Replacements in a minibinder against a molybdopterin synthase sulfur carrier subunit

The target, from an Alphaproteobacteria bacterium: MPDITIHIQFYGAFRKFGASQSITLASGSNVTQVKQALSETLGALVHDSVLANDNAVLPNSYVFEEDAILCILPPVCGG

The starting 72-residue binder: SHKFSAAFYNAGKRFLKKNEPDLLADVEESEGTGDIEATYSLLLMFMRPLRQMYEAAGSAKAEEIEAILALA

This is the structural model for those sequences.
Amino acid sequence: MPDITIHIQFYGAFRKFGASQSITLASGSNVTQVKQALSETLGALVHDSVLANDNAVLPNSYVFEEDAILCILPPVCGG
Amino acid sequence: SHKFSAAFYNAGKRFLKKNEPDLLADVEESEGTGDIEATYSLLLMFMRPLRQMYEAAGSAKAEEIEAILALA
């Protein structure tokens, strides 16, 4: 299985950790695996955060088959 | 490039100022670069997933965002 590169742009509260991170994973990896890798840099808040592409929030079960550019957004305040 | 909607831009920033000030800071940083088309695209890139996130949280703010996105 070829490796893929997932590039994640950091926004909001995550910006204190930098602007972005690239992660190399096997093709067929899902959002949960990306979040696990990101947690090494961004901490446990990642698991409550969302990964999104240009169009939509990606569910944890979403599978990557090729390189992608995403952003990570901290959880919203419910009130 | 996309045609600029001042109504969307102003309403989107007002929403972020009230509800997501850290994201407004990211928009303002982008404004400082002078690339208004990139900044407009950044605001869209925030507003689309925010609608889904607020909807999942059961917040009426999702409806506010939907109305703002209709201006774009």

The site spans the target's Tyr11 to Arg15, Val50 to Val57, and the tail from Cys71 onward. The binder's helix 2 meets the first stretch, while helix 3 runs from the target's Tyr11 across the other two. All structures and binding effects here are computed, not measured. Each design modifies the reference, meaning the best binder so far, and is compared with it.

D22E with M53E behaves as a badly compromised binder in the prediction. Binder Met53, in helix 3, lies against the target's Val50, Leu73 and Val76. Glutamate gains a backbone hydrogen bond but leaves Leu73, and binder Gln52 loses its bond to the target's Val57. Charge in this greasy patch is the likely problem, though D22E is not separated out.

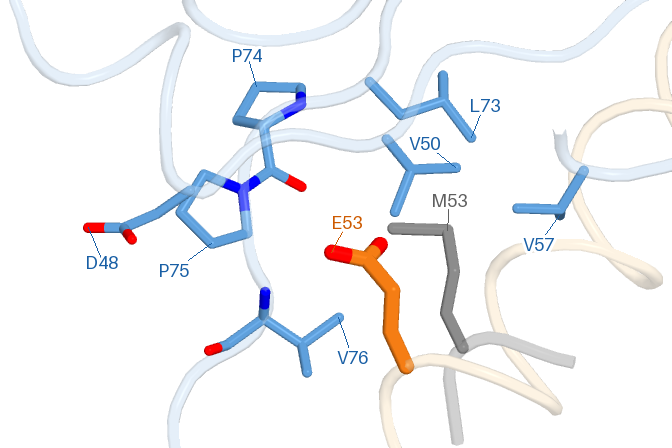
M53E near target Val50, Leu73 and Val76, with the old side chain gray, the new one orange and target residues blue. Here and below, any dashes link polar atoms that lie close in one sampled model; some don't hold up in repeat predictions, and the text doesn't count them.

Taken together, E20Q and L42M appear to disfavor predicted binding. Binder position 20, in a loop, only grazes the target's Val76 either way. In helix 3, Leu42 rests against the target's Tyr11, which methionine hardly reaches, so a branched side chain may fit that ring better.

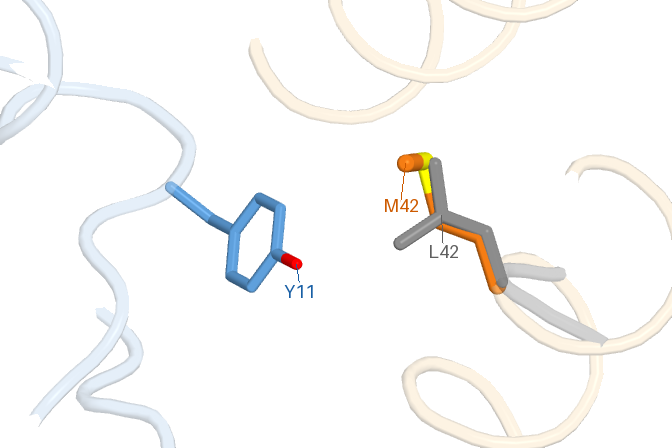
L42M beside target Tyr11.

For D26E, F46V and Q52F, predicted affinity is far lower than the reference's. Binder Asp26 normally touches the target's Tyr11, hydrogen-bonds to the Gly12 backbone and pairs with Arg15. Binder Phe46 covers target Tyr11 and Leu73, while Gln52 bonds to target Val57. The variant has no reliable pose, so the damage cannot be apportioned.

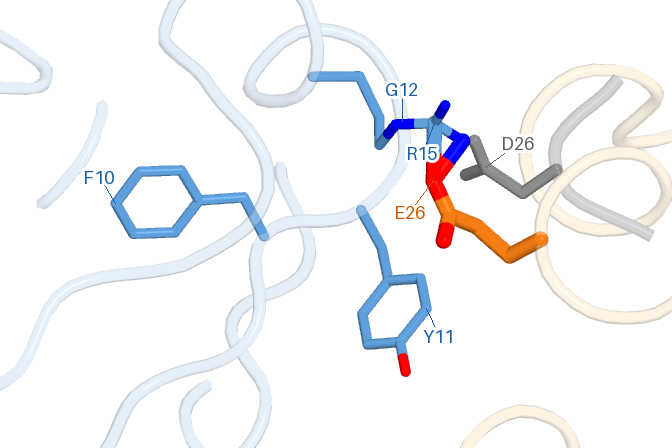
D26E with target Tyr11, Gly12 and Arg15.

The E20V and E29D replacements compromise predicted affinity. Shortening binder Glu29 in helix 2 breaks its salt bridge to the target's Arg15, and valine at 20 makes no lasting contact. Binder Met53 also slips off target Leu73. Any of these could contribute.

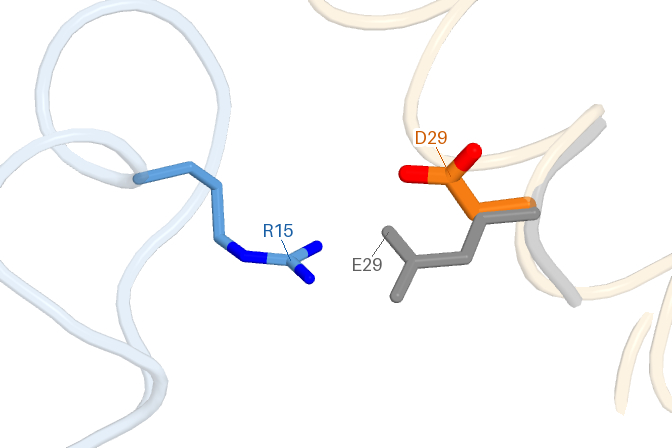
E29D beside target Arg15.

Relative to the reference, F46M with R48K is predicted to make a poorer binder. Methionine at 46 keeps the target's Tyr11 but loses Leu73, suggesting that the phenyl ring spans them better. Either basic residue at binder position 48 only brushes target Asp54.

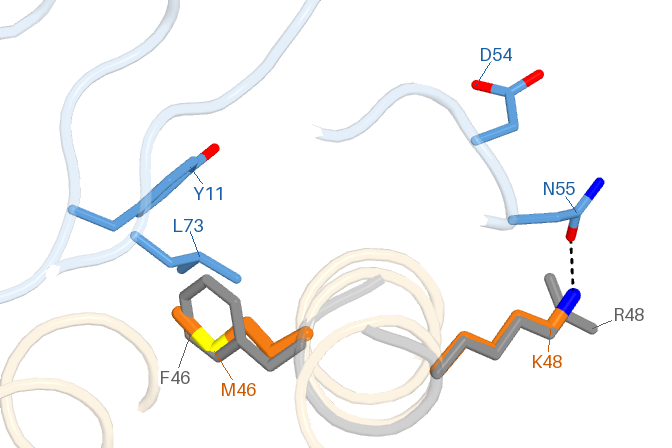
F46M and R48K with target Tyr11, Asp54, Asn55 and Leu73.

With E20Q, D22E and E29M, predicted binding stays put. The binder's Gln20 remains marginal, and Met29 gives up the salt bridge to target Arg15. Glu22 extends from the target's Gly12 to hydrogen-bond with the Ala13 backbone. Either that compensates or the bridge is dispensable.

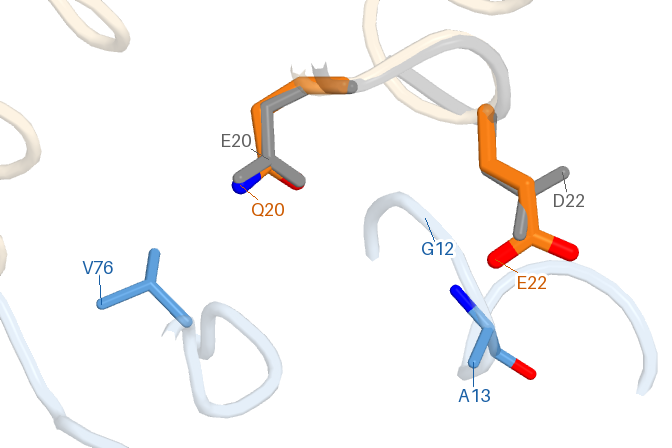
D22E and E20Q with target Gly12, Ala13 and Val76.

Variant F46W behaves as a weaker binder in the model. Tryptophan still touches the target's Tyr11 and Leu73, but binder Pro49 loses Leu73. The larger ring probably crowds its neighbors.

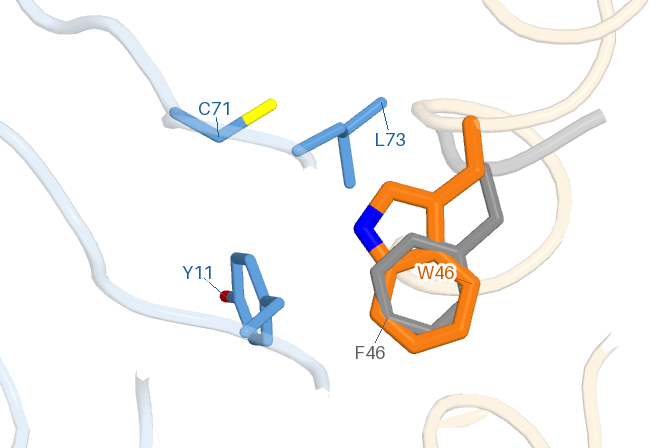
F46W with target Tyr11, Cys71 and Leu73.

As a set, E20H, L42V and Y54I appear to strongly disfavor modelled binding. Binder His20 gains backbone hydrogen bonds to the target's Pro74 and Pro75. However, Val42 falls short of target Tyr11, and Ile54 nearly loses the target Val76 contact that tyrosine makes. Lost packing plausibly outweighs the new bonds.

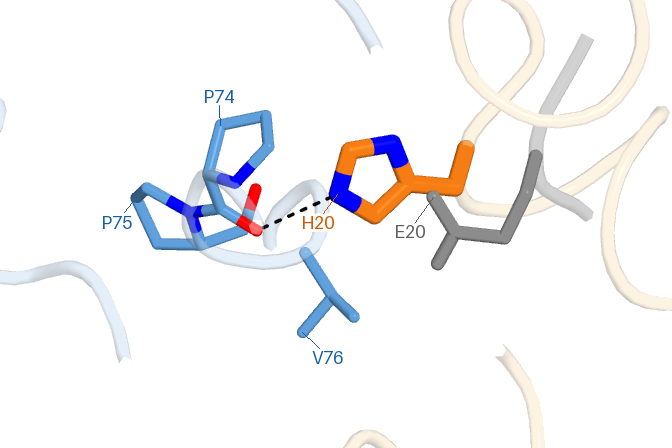
E20H with target Pro74, Pro75 and Val76.

For S5N with A57K, predicted affinity is higher, and this becomes the reference. Binder position 5, in a loop, has no stable target contact, and position 57 in helix 3 only skims the target's Val76 before and after. The contacts do not explain the gain.

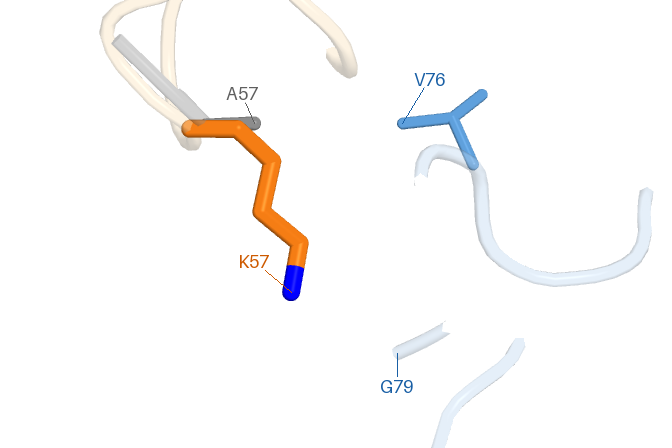
A57K near target Val76 and Gly79.

The E20D, D22F and D26L replacements severely compromise predicted affinity, leaving no dependable pose. Binder Asp22 and Asp26 both sit against the target's Gly12 in the reference. Leucine at 26 can supply neither the backbone hydrogen bond nor the charge for target Arg15, a plausible cause among the three changes.

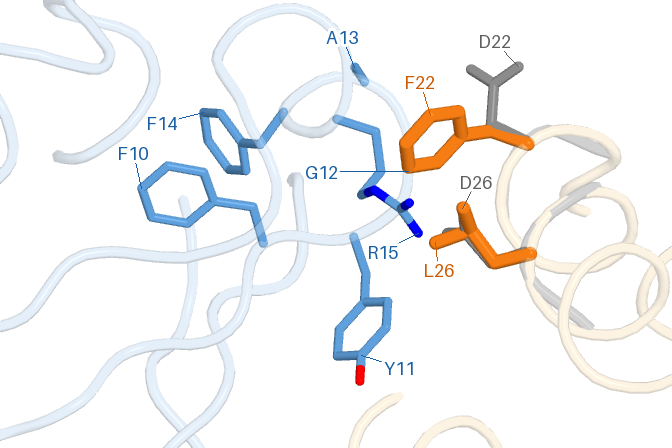
D26L and D22F laid onto the earlier design's pose, near target Tyr11, Gly12, Ala13 and Arg15.

E63K makes an equivalent binder in the prediction and is not kept. This helix 4 position has no persistent target contact with either charge.

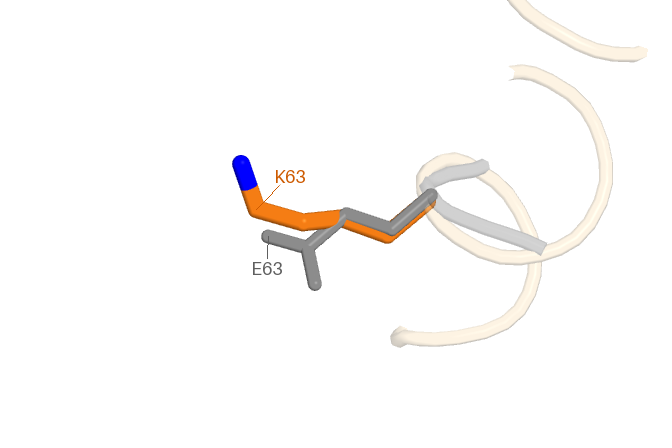
E63K, with no target residue close enough to draw.

With L24F, S30E and E63K, predicted binding goes up, and all three enter the reference. None holds a target contact, but binder Glu20 now hydrogen-bonds to the backbone of target Cys77, and binder Arg48 to that of target Asp54. Since E63K alone is neutral, the helix 2 pair may act indirectly, perhaps by adjusting the fold.

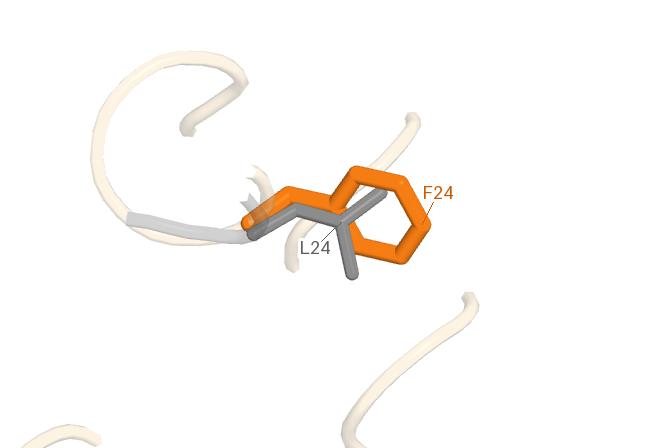
L24F, with no target residue close enough to draw.

Variant K57E is predicted to behave much like the reference, so lysine stays. Binder Lys57 by now rests on the target's Val76, whereas glutamate only grazes Val76 and Gly78. The new hydrogen bonds from binder Glu20 and Arg48 vanish too, which suggests neither is essential.

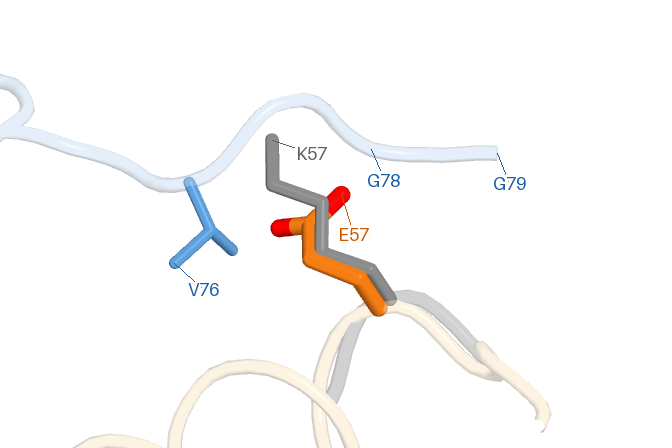
K57E with target Val76, Gly78 and Gly79.

Together, D26R, M45Q and F46M appear to heavily disfavor predicted binding. No trustworthy pose emerges. Arginine at 26 would bring a like charge toward the target's Arg15, and glutamine would make binder Met45's contact with target Tyr11 and Cys71 more polar. Phe46 also loses its ring, so no single cause stands out.

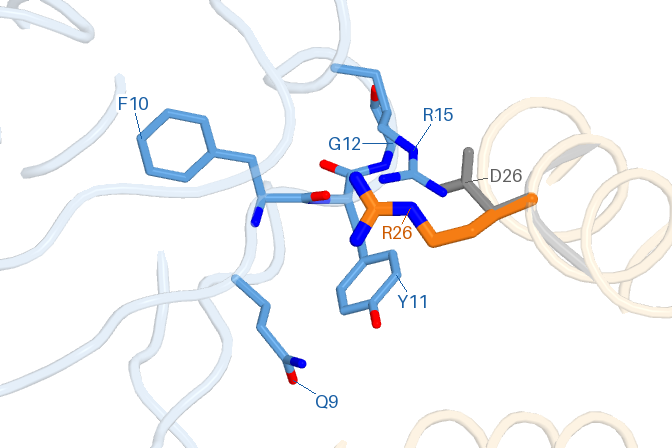
D26R laid onto the earlier design's pose, near target Tyr11, Gly12 and Arg15.

For P49L, predicted affinity is higher, making it the new reference. Leucine keeps proline's contacts with the target's Ala52 and Leu73 and adds Ala56. Binder Met45 now reaches target Asp54, and Gln52 bonds to the target's Asn55 backbone, although Arg48 loses its bond. Leucine likely fills the space better, and restoring a backbone NH may steady helix 3.

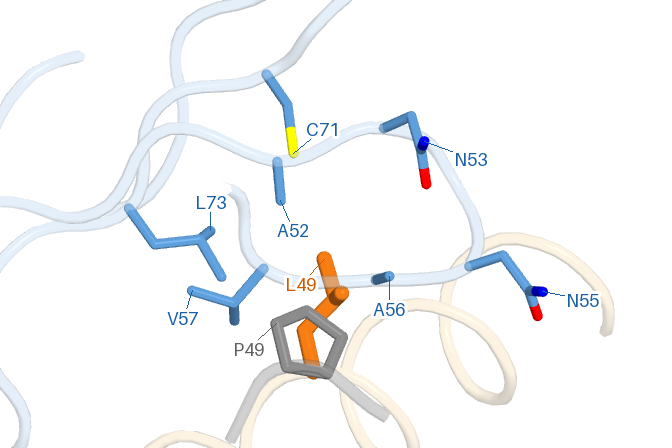
P49L with target Ala52, Ala56 and Leu73.

The F46I and L49V replacements reduce predicted affinity. Binder Ile46 holds neither the target's Tyr11 nor Leu73, and Val49 trades target Ala56 for Asn55. Both are smaller and beta-branched, which may cost reach and helix stability.

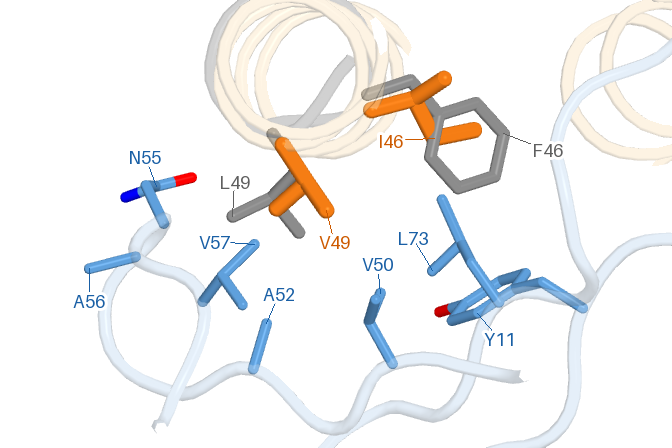
L49V and F46I with target Tyr11, Ala52, Asn55, Ala56 and Leu73.

The best design overall carries S5N, L24F, S30E, P49L, A57K and E63K. It is predicted to bind far better than the start, with a confidently modelled interface.

Its sequence: SHKFNAAFYNAGKRFLKKNEPDLFADVEEEEGTGDIEATYSLLLMFMRLLRQMYEAKGSAKAKEIEAILALA

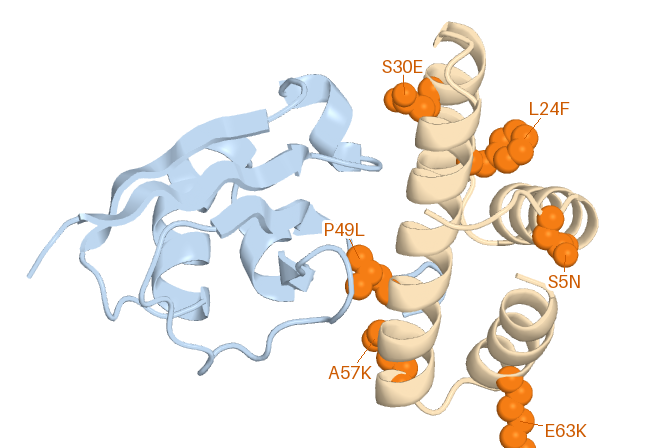
The final complex, target pale blue and binder pale orange, with side chains that differ from the start as orange spheres.

For this target, the predictions favor a hydrophobic binder face, with Leu23, Leu42, Met45 and Phe46 around the target's Tyr11, and Leu49, Met53 and Tyr54 across its Ala52, Leu73 and Val76. Single replacements give the clearest guidance: leucine beats proline at 49, and phenylalanine beats tryptophan at 46.

At the edges, they favor keeping binder Asp26 for the target's Gly12 and Arg15, and Gln52 for the backbone around its Val57, though neither is tested alone. Charge at binder positions 57 and 63 seems flexible. The changes to avoid, judging mostly from combined replacements, are charge at 53, smaller side chains at 42, 46 or 54, and trading hydrophobic packing for extra hydrogen bonds.